Biochemist: This site mixes acidic, basic and greasy side chains across helices and loops, so a binder has to cover nonpolar surface without stranding a charge. The target is a retrotransposon gag domain-containing protein from Pleurotus eryngii, and the binder is an antibody Fv.

Target: MDWDTYKEQMRSIFLPVNSEYTTRMSILRMKQGSRPFIDYTLDVMGKNNLLARTDSFMNDDFIRNAIEAGMEADLAVECHRENTNSVVAFKAWMDEVKHLDEKR

Starting binder: VH: QVQLVQSGAEMKKPGASVKVSCKASGYIFIFHNMHWVRQAPGQGLEWMGWIIIFTGKTNYAQKFQDWVTMTRDTSINTAYMELRLRSDDTAVYYCARLHQGDSENEEDDWGQGTLVTVSS VL: DIQMTQSPSFLSASVGDRVTITCRASQGISDYLAWYQQKPGKAPKLLIYAADKLHRGVPSRFGGSGSGTEFTLTISSLQPEDFATYYCQQLYRDDLTFGPGTKVEIK

Predicted starting complex, target first:
Amino acid sequence: MDWDTYKEQMRSIFLPVNSEYTTRMSILRMKQGSRPFIDYTLDVMGKNNLLARTDSFMNDDFIRNAIEAGMEADLAVECHRENTNSVVAFKAWMDEVKHLDEKR
Amino acid sequence: QVQLVQSGAEMKKPGASVKVSCKASGYIFIFHNMHWVRQAPGQGLEWMGWIIIFTGKTNYAQKFQDWVTMTRDTSINTAYMELRLRSDDTAVYYCARLHQGDSENEEDDWGQGTLVTVSS
Amino acid sequence: DIQMTQSPSFLSASVGDRVTITCRASQGISDYLAWYQQKPGKAPKLLIYAADKLHRGVPSRFGGSGSGTEFTLTISSLQPEDFATYYCQQLYRDDLTFGPGTKVEIK
Repeated sequence: MDWDTYKEQMRSIFLPVNSEYTTRMSILRMKQGSRPFIDYTLDVMGKNNLLARTDSFMNDDFIRNAIEAGMEADLAVECHRENTNSVVAFKAWMDEVKHLDEKR
Repeated sequence: QVQLVQSGAEMKKPGASVKVSCKASGYIFIFHNMHWVRQAPGQGLEWMGWIIIFTGKTNYAQKFQDWVTMTRDTSINTAYMELRLRSDDTAVYYCARLHQGDSENEEDDWGQGTLVTVSS
Repeated sequence: DIQMTQSPSFLSASVGDRVTITCRASQGISDYLAWYQQKPGKAPKLLIYAADKLHRGVPSRFGGSGSGTEFTLTISSLQPEDFATYYCQQLYRDDLTFGPGTKVEIK
């Protein structure tokens, strides 16, 4: 899914407070860059925790989509090669991707 | 309060298709996945697949891969399951939000079920 | 491709009995296992998630244990409302398969 389409879908969601919308949009813009996958995902999840106890809190599947969209391209290629998409459990998926990131 | 309200019972012949609807309320529809589970009379639960509501991406059980289509319409908070029917597809079809191991999201919400009867 | 089995398929018990139901996965699924209760004509209800965690509102007489490939559901003192069919489900990967079910009947 391209980035502009993803952002447009988020805009269609009812946002009760402006700071919650800004926080969600900042999560969607995050990129792994040069940092280890684990540091990137902890940063994403940490920002999502700012939305805890609100209707704007994003579940694991939504966070996984954001993480996949922002992960480093070479890591994403490795994830496809190793078929990590078949892992449904969020924490197990993160652990497998973390291991792939550490190997490269 | 979360509610999943499904379309009514259907009587179909083999070779026809059925499209079951599941209208969601009480939560932010696009933040959650939707699973489809069926149960033939007197039989156990059979997982058919799931759809990521936000993206529309689907994951079908291998048994149903060429037979089922799961879609959604986010403008009316409704998920759909369409199945190309064979004579052994008589079952109650459920939509459900299932708990997927995340301790912070204890999802356990099921539609009332839709009986689809396939008779020759 | 993870196969789930349950034993026993049928169980006859009296009110007050301790009941144990076993679920096996054909490969390791860590603790990504759920237990459901279903009564005739009703949708299933979640009892246990993550192998051993009680879903909210579920009575404390229900308990789950196990990891990897072998899991148990225990009802410490069977009540009249517990006569139902119980299913496990793996939620780790691939097809999120259910076990075949264990029917608990009144003796």

Structural biologist: Structures and outcomes here all come from computation, with nothing measured. HC and LC mark the binder's heavy and light chains, each numbered sequentially. Every design builds on the running best and replaces it only if predicted to be better.

Biochemist: How does HC H32N with HC F54W and LC R93M stack up against the start?

Structural biologist: Behind it in predicted binding. HC H32 only grazed target N59, HC F54 lay against target F62, and LC R93 bonded to target S86 and E96. Methionine cannot keep that E96 salt bridge, but the variant has no reliable pose and the blame cannot be divided.

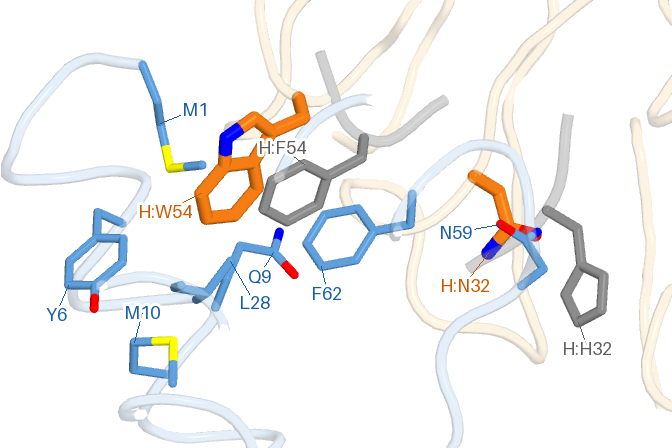
HC F54W and H32N near target F62 and N59, with old side chains gray, new ones orange and target residues blue. Dashes in these pictures mark polar contacts in a single prediction; only those that persist from model to model count as bonds in the text.

Biochemist: Do HC H32D, E106Q and E107G loosen the hold?

Structural biologist: No, the predicted hold is about the same. HC D32 skims target N59 as histidine did, while Q106 and G107 contribute little contact. An unfavorable approach of HC D102 to target D60 disappears without evident benefit.

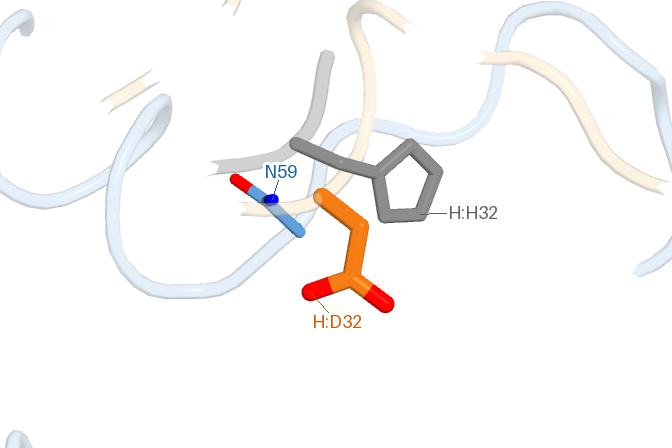
HC H32D beside target N59.

Biochemist: Do HC I30V and LC Y32V make a better or a worse binder?

Structural biologist: A worse one, by prediction, with no trustworthy pose. HC I30 had no consistent contact, whereas LC Y32 covered target A89 and A92 and hydrogen-bonded to the A92 backbone. Losing its ring and hydroxyl is the likelier cause.

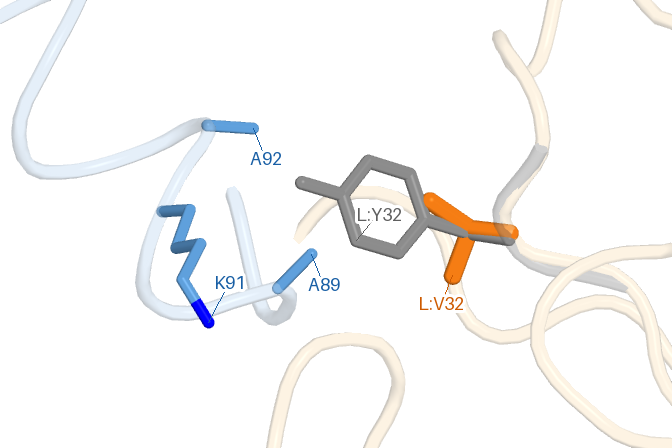
LC Y32V overlaid on the earlier pose, with target A89, K91 and A92.

Biochemist: What do HC H32N and LC L91Y do to engagement?

Structural biologist: They probably strengthen it, making this the running best. Two glancing contacts become hydrogen bonds: HC N32 to target N59, and the LC Y91 backbone to that of target A89. Either or both could be responsible.

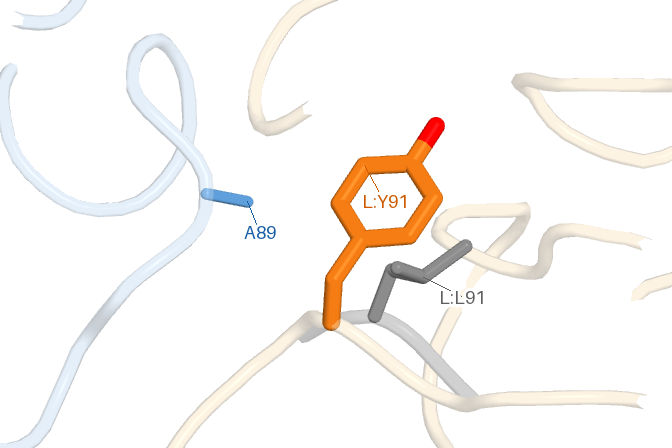
LC L91Y beside target A89.

Biochemist: Where do HC N32S, G101H and D102Y leave us?

Structural biologist: Roughly level in the prediction. Serine keeps the hydrogen bond to target N59, and H101 only brushes the surface. Y102 gives up the salt bridge aspartate had formed with target K91, perhaps offset by new contacts from HC F31 and N33.

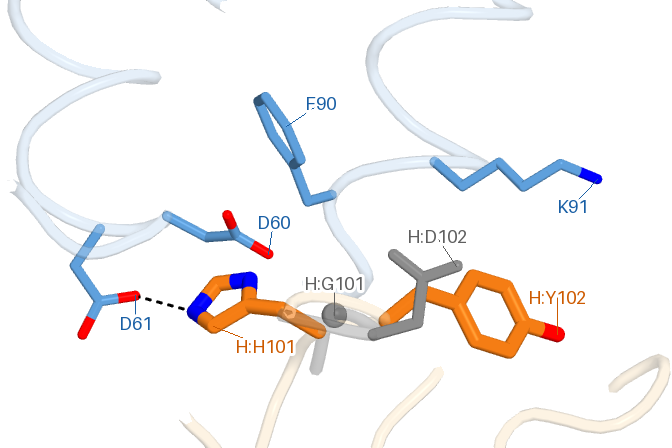
HC D102Y and G101H near target D60, D61, F90 and K91.

Biochemist: Is the hold reduced by HC F54V and LC R93S?

Structural biologist: Yes, the predicted hold is far weaker, and the pose is uncertain. HC F54 had no stable contact in the running best, while LC R93 bonded to target S86 and lay against V87. I suspect the lost reach of arginine, though it is not changed alone.

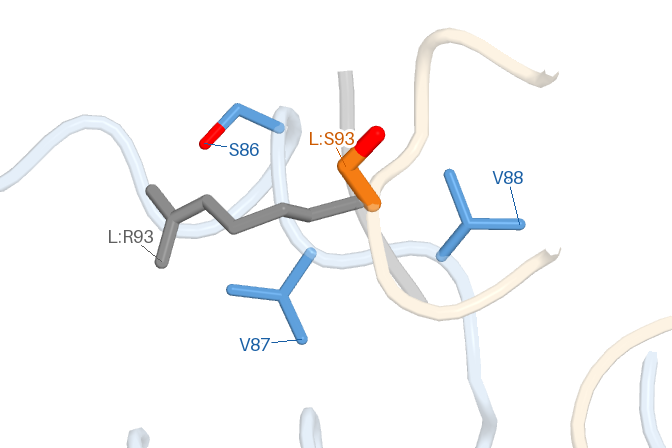
LC R93S overlaid on the earlier pose, with target S86, V87 and V88.

Biochemist: Better or worse with HC F31Y, HC G101L and LC D94N?

Structural biologist: Worse, as modelled. HC F31 rested on target F62, HC G101 grazed target D60, and LC D94 paired with the target S86 backbone. With no dependable new pose, the contacts cannot identify a culprit.

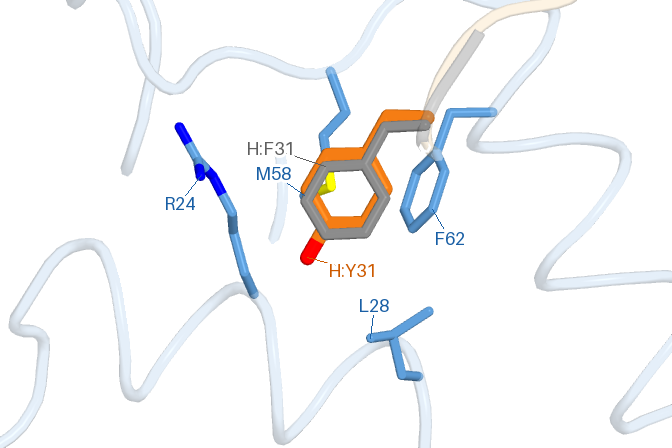
HC F31Y overlaid on the earlier pose, with target R24, L28, M58 and F62.

Biochemist: What should HC F54Y alone do to engagement?

Structural biologist: Probably strengthen it, so it is carried forward. Tyrosine settles against target F62 where phenylalanine had no lasting contact, and HC F31 gains target M58. A ring with a polar tip may suit this partly exposed spot in CDR-H2.

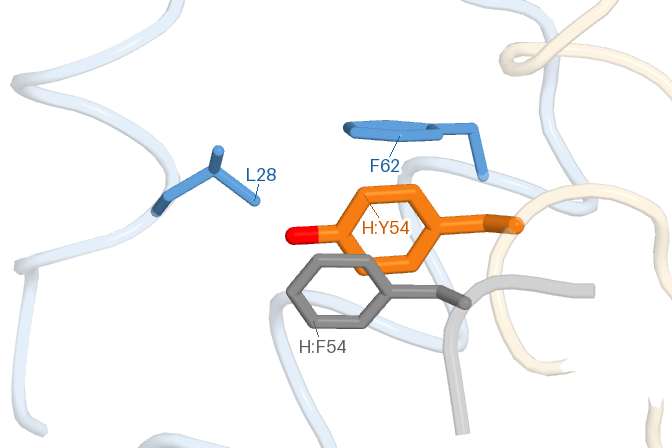
HC F54Y near target L28 and F62.

Biochemist: How do HC N33D and N105M compare with the running best?

Structural biologist: They fall behind in predicted binding. HC N33 hydrogen-bonded to target D61, and aspartate puts a negative charge beside that carboxylate instead. The repulsion plausibly outweighs the packing M105 gains on target F57.

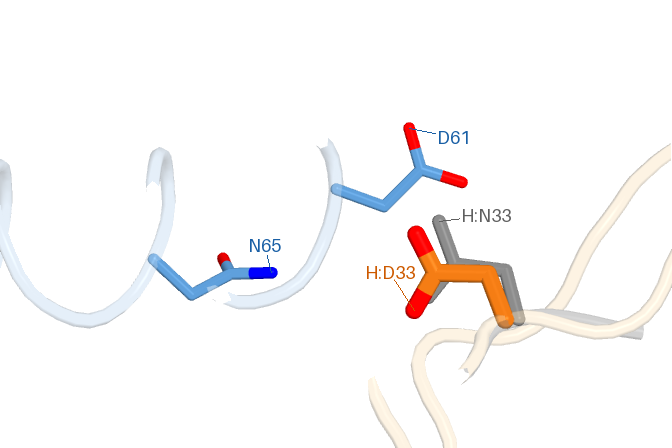
HC N33D near target D61 and N65.

Biochemist: Does HC F31D weaken the hold?

Structural biologist: No, the predicted hold is firmer, and this becomes the running best. Phenylalanine packed against target R24, M58 and F62. Aspartate keeps F62 and forms a salt bridge with R24, which seems to repay the lost packing and the hydrogen bonds lost to target N59 and D61.

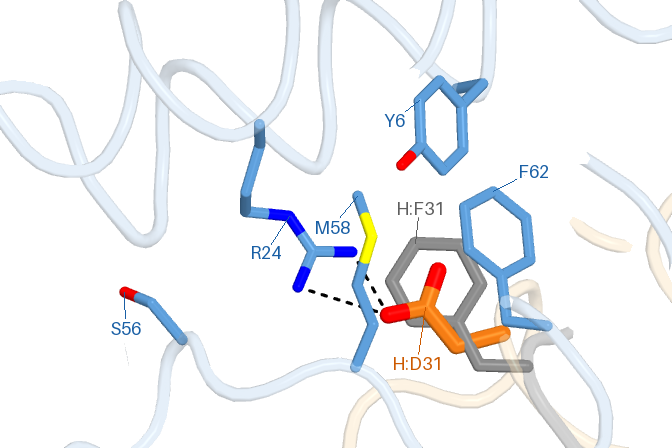
HC F31D near target R24, M58 and F62.

Biochemist: Are HC N33Q and Q100L for better or worse?

Structural biologist: For worse, by prediction. Q33 still touches target D61, but L100 loses glutamine's packing on target V88 and its backbone bond to F90. HC D102 and LC Y32 also lose hydrogen bonds, suggesting that CDR-H3 and its surroundings shift.

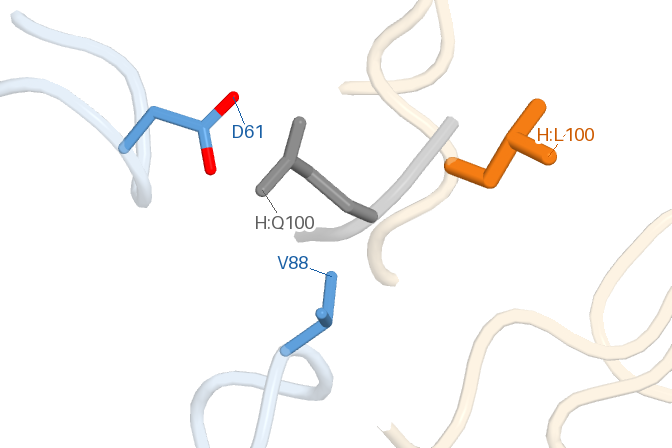
HC Q100L near target D61 and V88.

Biochemist: What follows for engagement from HC Q100T and LC D94T?

Structural biologist: It is probably stronger, and both are kept. HC T100 preserves the contacts with target V88 and F90. LC T94 retains the backbone pairing with target S86 and adds packing and another hydrogen bond there. That may explain the gain, though the mutations arrive together.

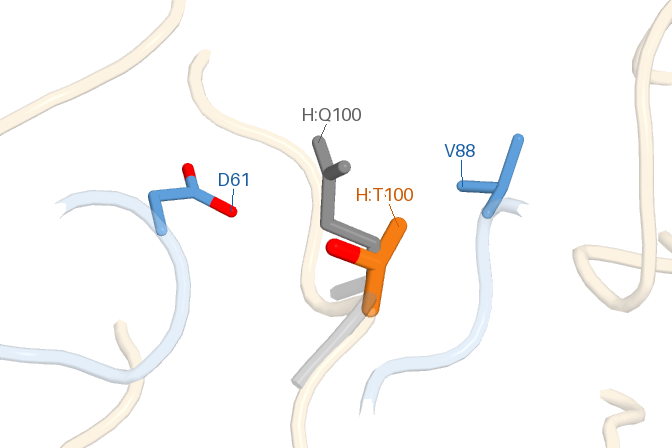
HC Q100T near target D61 and V88.

Biochemist: How do HC N105G and LC T94I stack up?

Structural biologist: Behind the running best, as computed. Isoleucine still packs against target S86 but lacks the hydroxyl for that extra bond, and glycine loses a faint contact with target F57. A new bond from HC T100 to target D61 apparently cannot compensate.

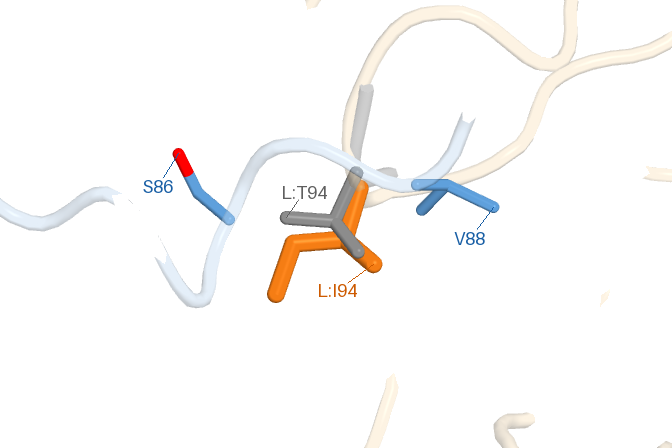
LC T94I near target S86 and V88.

Biochemist: Do HC D31F, HC H99R and LC L33V reduce the hold?

Structural biologist: No, it is predicted to be firmer, and all three carry forward. The contacts do not explain why. HC F31 keeps its packing and backbone bond with target F62 but forfeits the R24 salt bridge. The other two positions have no consistent target contact before or after, so they might act indirectly on loop shape.

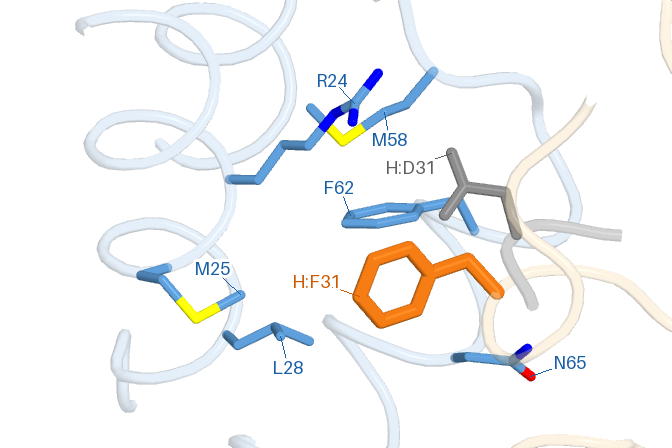
HC D31F near target R24, F62 and N65.

Biochemist: Does HC F31M give a better or a worse binder?

Structural biologist: Neither, since predicted binding stays comparable. Methionine keeps target F62 and reaches L28, N65 and A66 too. Touching more residues need not improve a design.

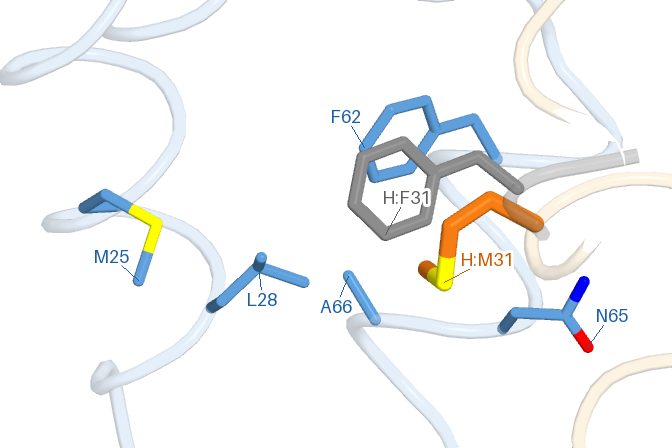
HC F31M near target L28, F62, N65 and A66.

Biochemist: What is the consequence of HC F31S, N32R and N105A for engagement?

Structural biologist: Probably stronger engagement, giving a new running best. S31 keeps both contacts with target F62, and A105 stays against target F57. R32 trades the hydrogen bond to target N59 for packing there and a salt bridge with D61, while HC Y54 gains target N65. The charge pairing is an attractive explanation, but it is not isolated.

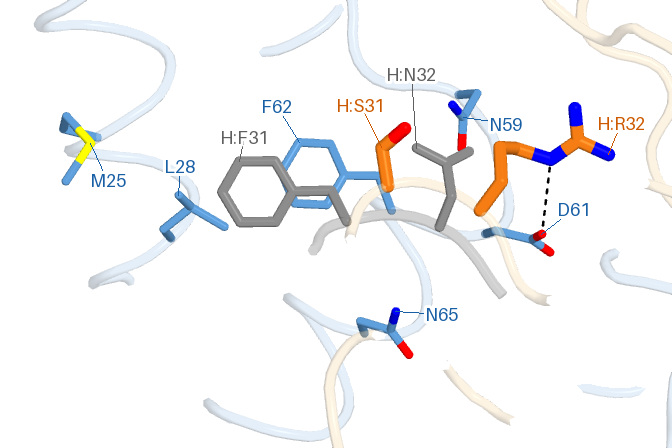
HC F31S and N32R near target N59, D61, F62 and N65.

Biochemist: Which design is best overall?

Structural biologist: That last one, predicted to bind far better than the start, with a confidently modelled interface. It carries HC F31S, H32R, F54Y, H99R, Q100T and N105A, plus LC L33V, L91Y and D94T.

Final binder: VH: QVQLVQSGAEMKKPGASVKVSCKASGYIFISRNMHWVRQAPGQGLEWMGWIIIYTGKTNYAQKFQDWVTMTRDTSINTAYMELRLRSDDTAVYYCARLRTGDSEAEEDDWGQGTLVTVSS VL: DIQMTQSPSFLSASVGDRVTITCRASQGISDYVAWYQQKPGKAPKLLIYAADKLHRGVPSRFGGSGSGTEFTLTISSLQPEDFATYYCQQYYRTDLTFGPGTKVEIK

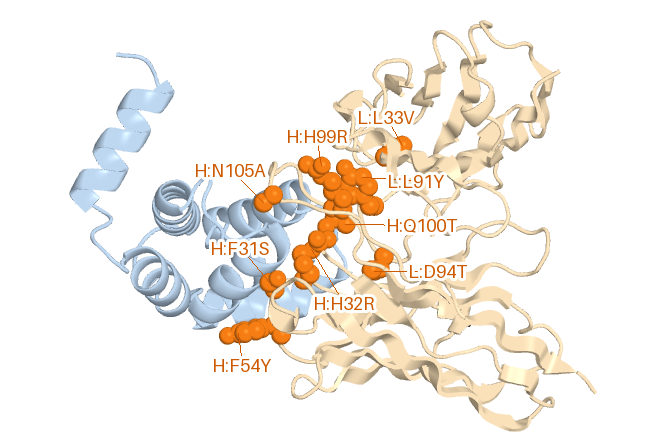
The final complex, with the target pale blue, the binder pale orange and side chains that differ from the start as orange spheres.

Biochemist: So what does this target want?

Structural biologist: The predictions favor gripping two stretches. Along target S86 to A92, backbone hydrogen bonds come from LC Y91, Y92 and T94 and HC T100, with HC W50 and LC L96 covering target V88. They favor tyrosine at LC 32, arginine at LC 93 to reach target S86 and E96, and threonine at LC 94 and HC 100.

Around target N59 to N65, they favor arginine at HC 32 and neutral asparagine at HC 33 facing D61, with tyrosine at HC 54. HC 31 accepts quite different side chains while staying against target F62.

They argue against an acid at HC 33, shrinking LC Y32, replacing LC R93, and purely greasy side chains at HC 100 or LC 94. Those warnings are inferences, because each comes from designs with several mutations.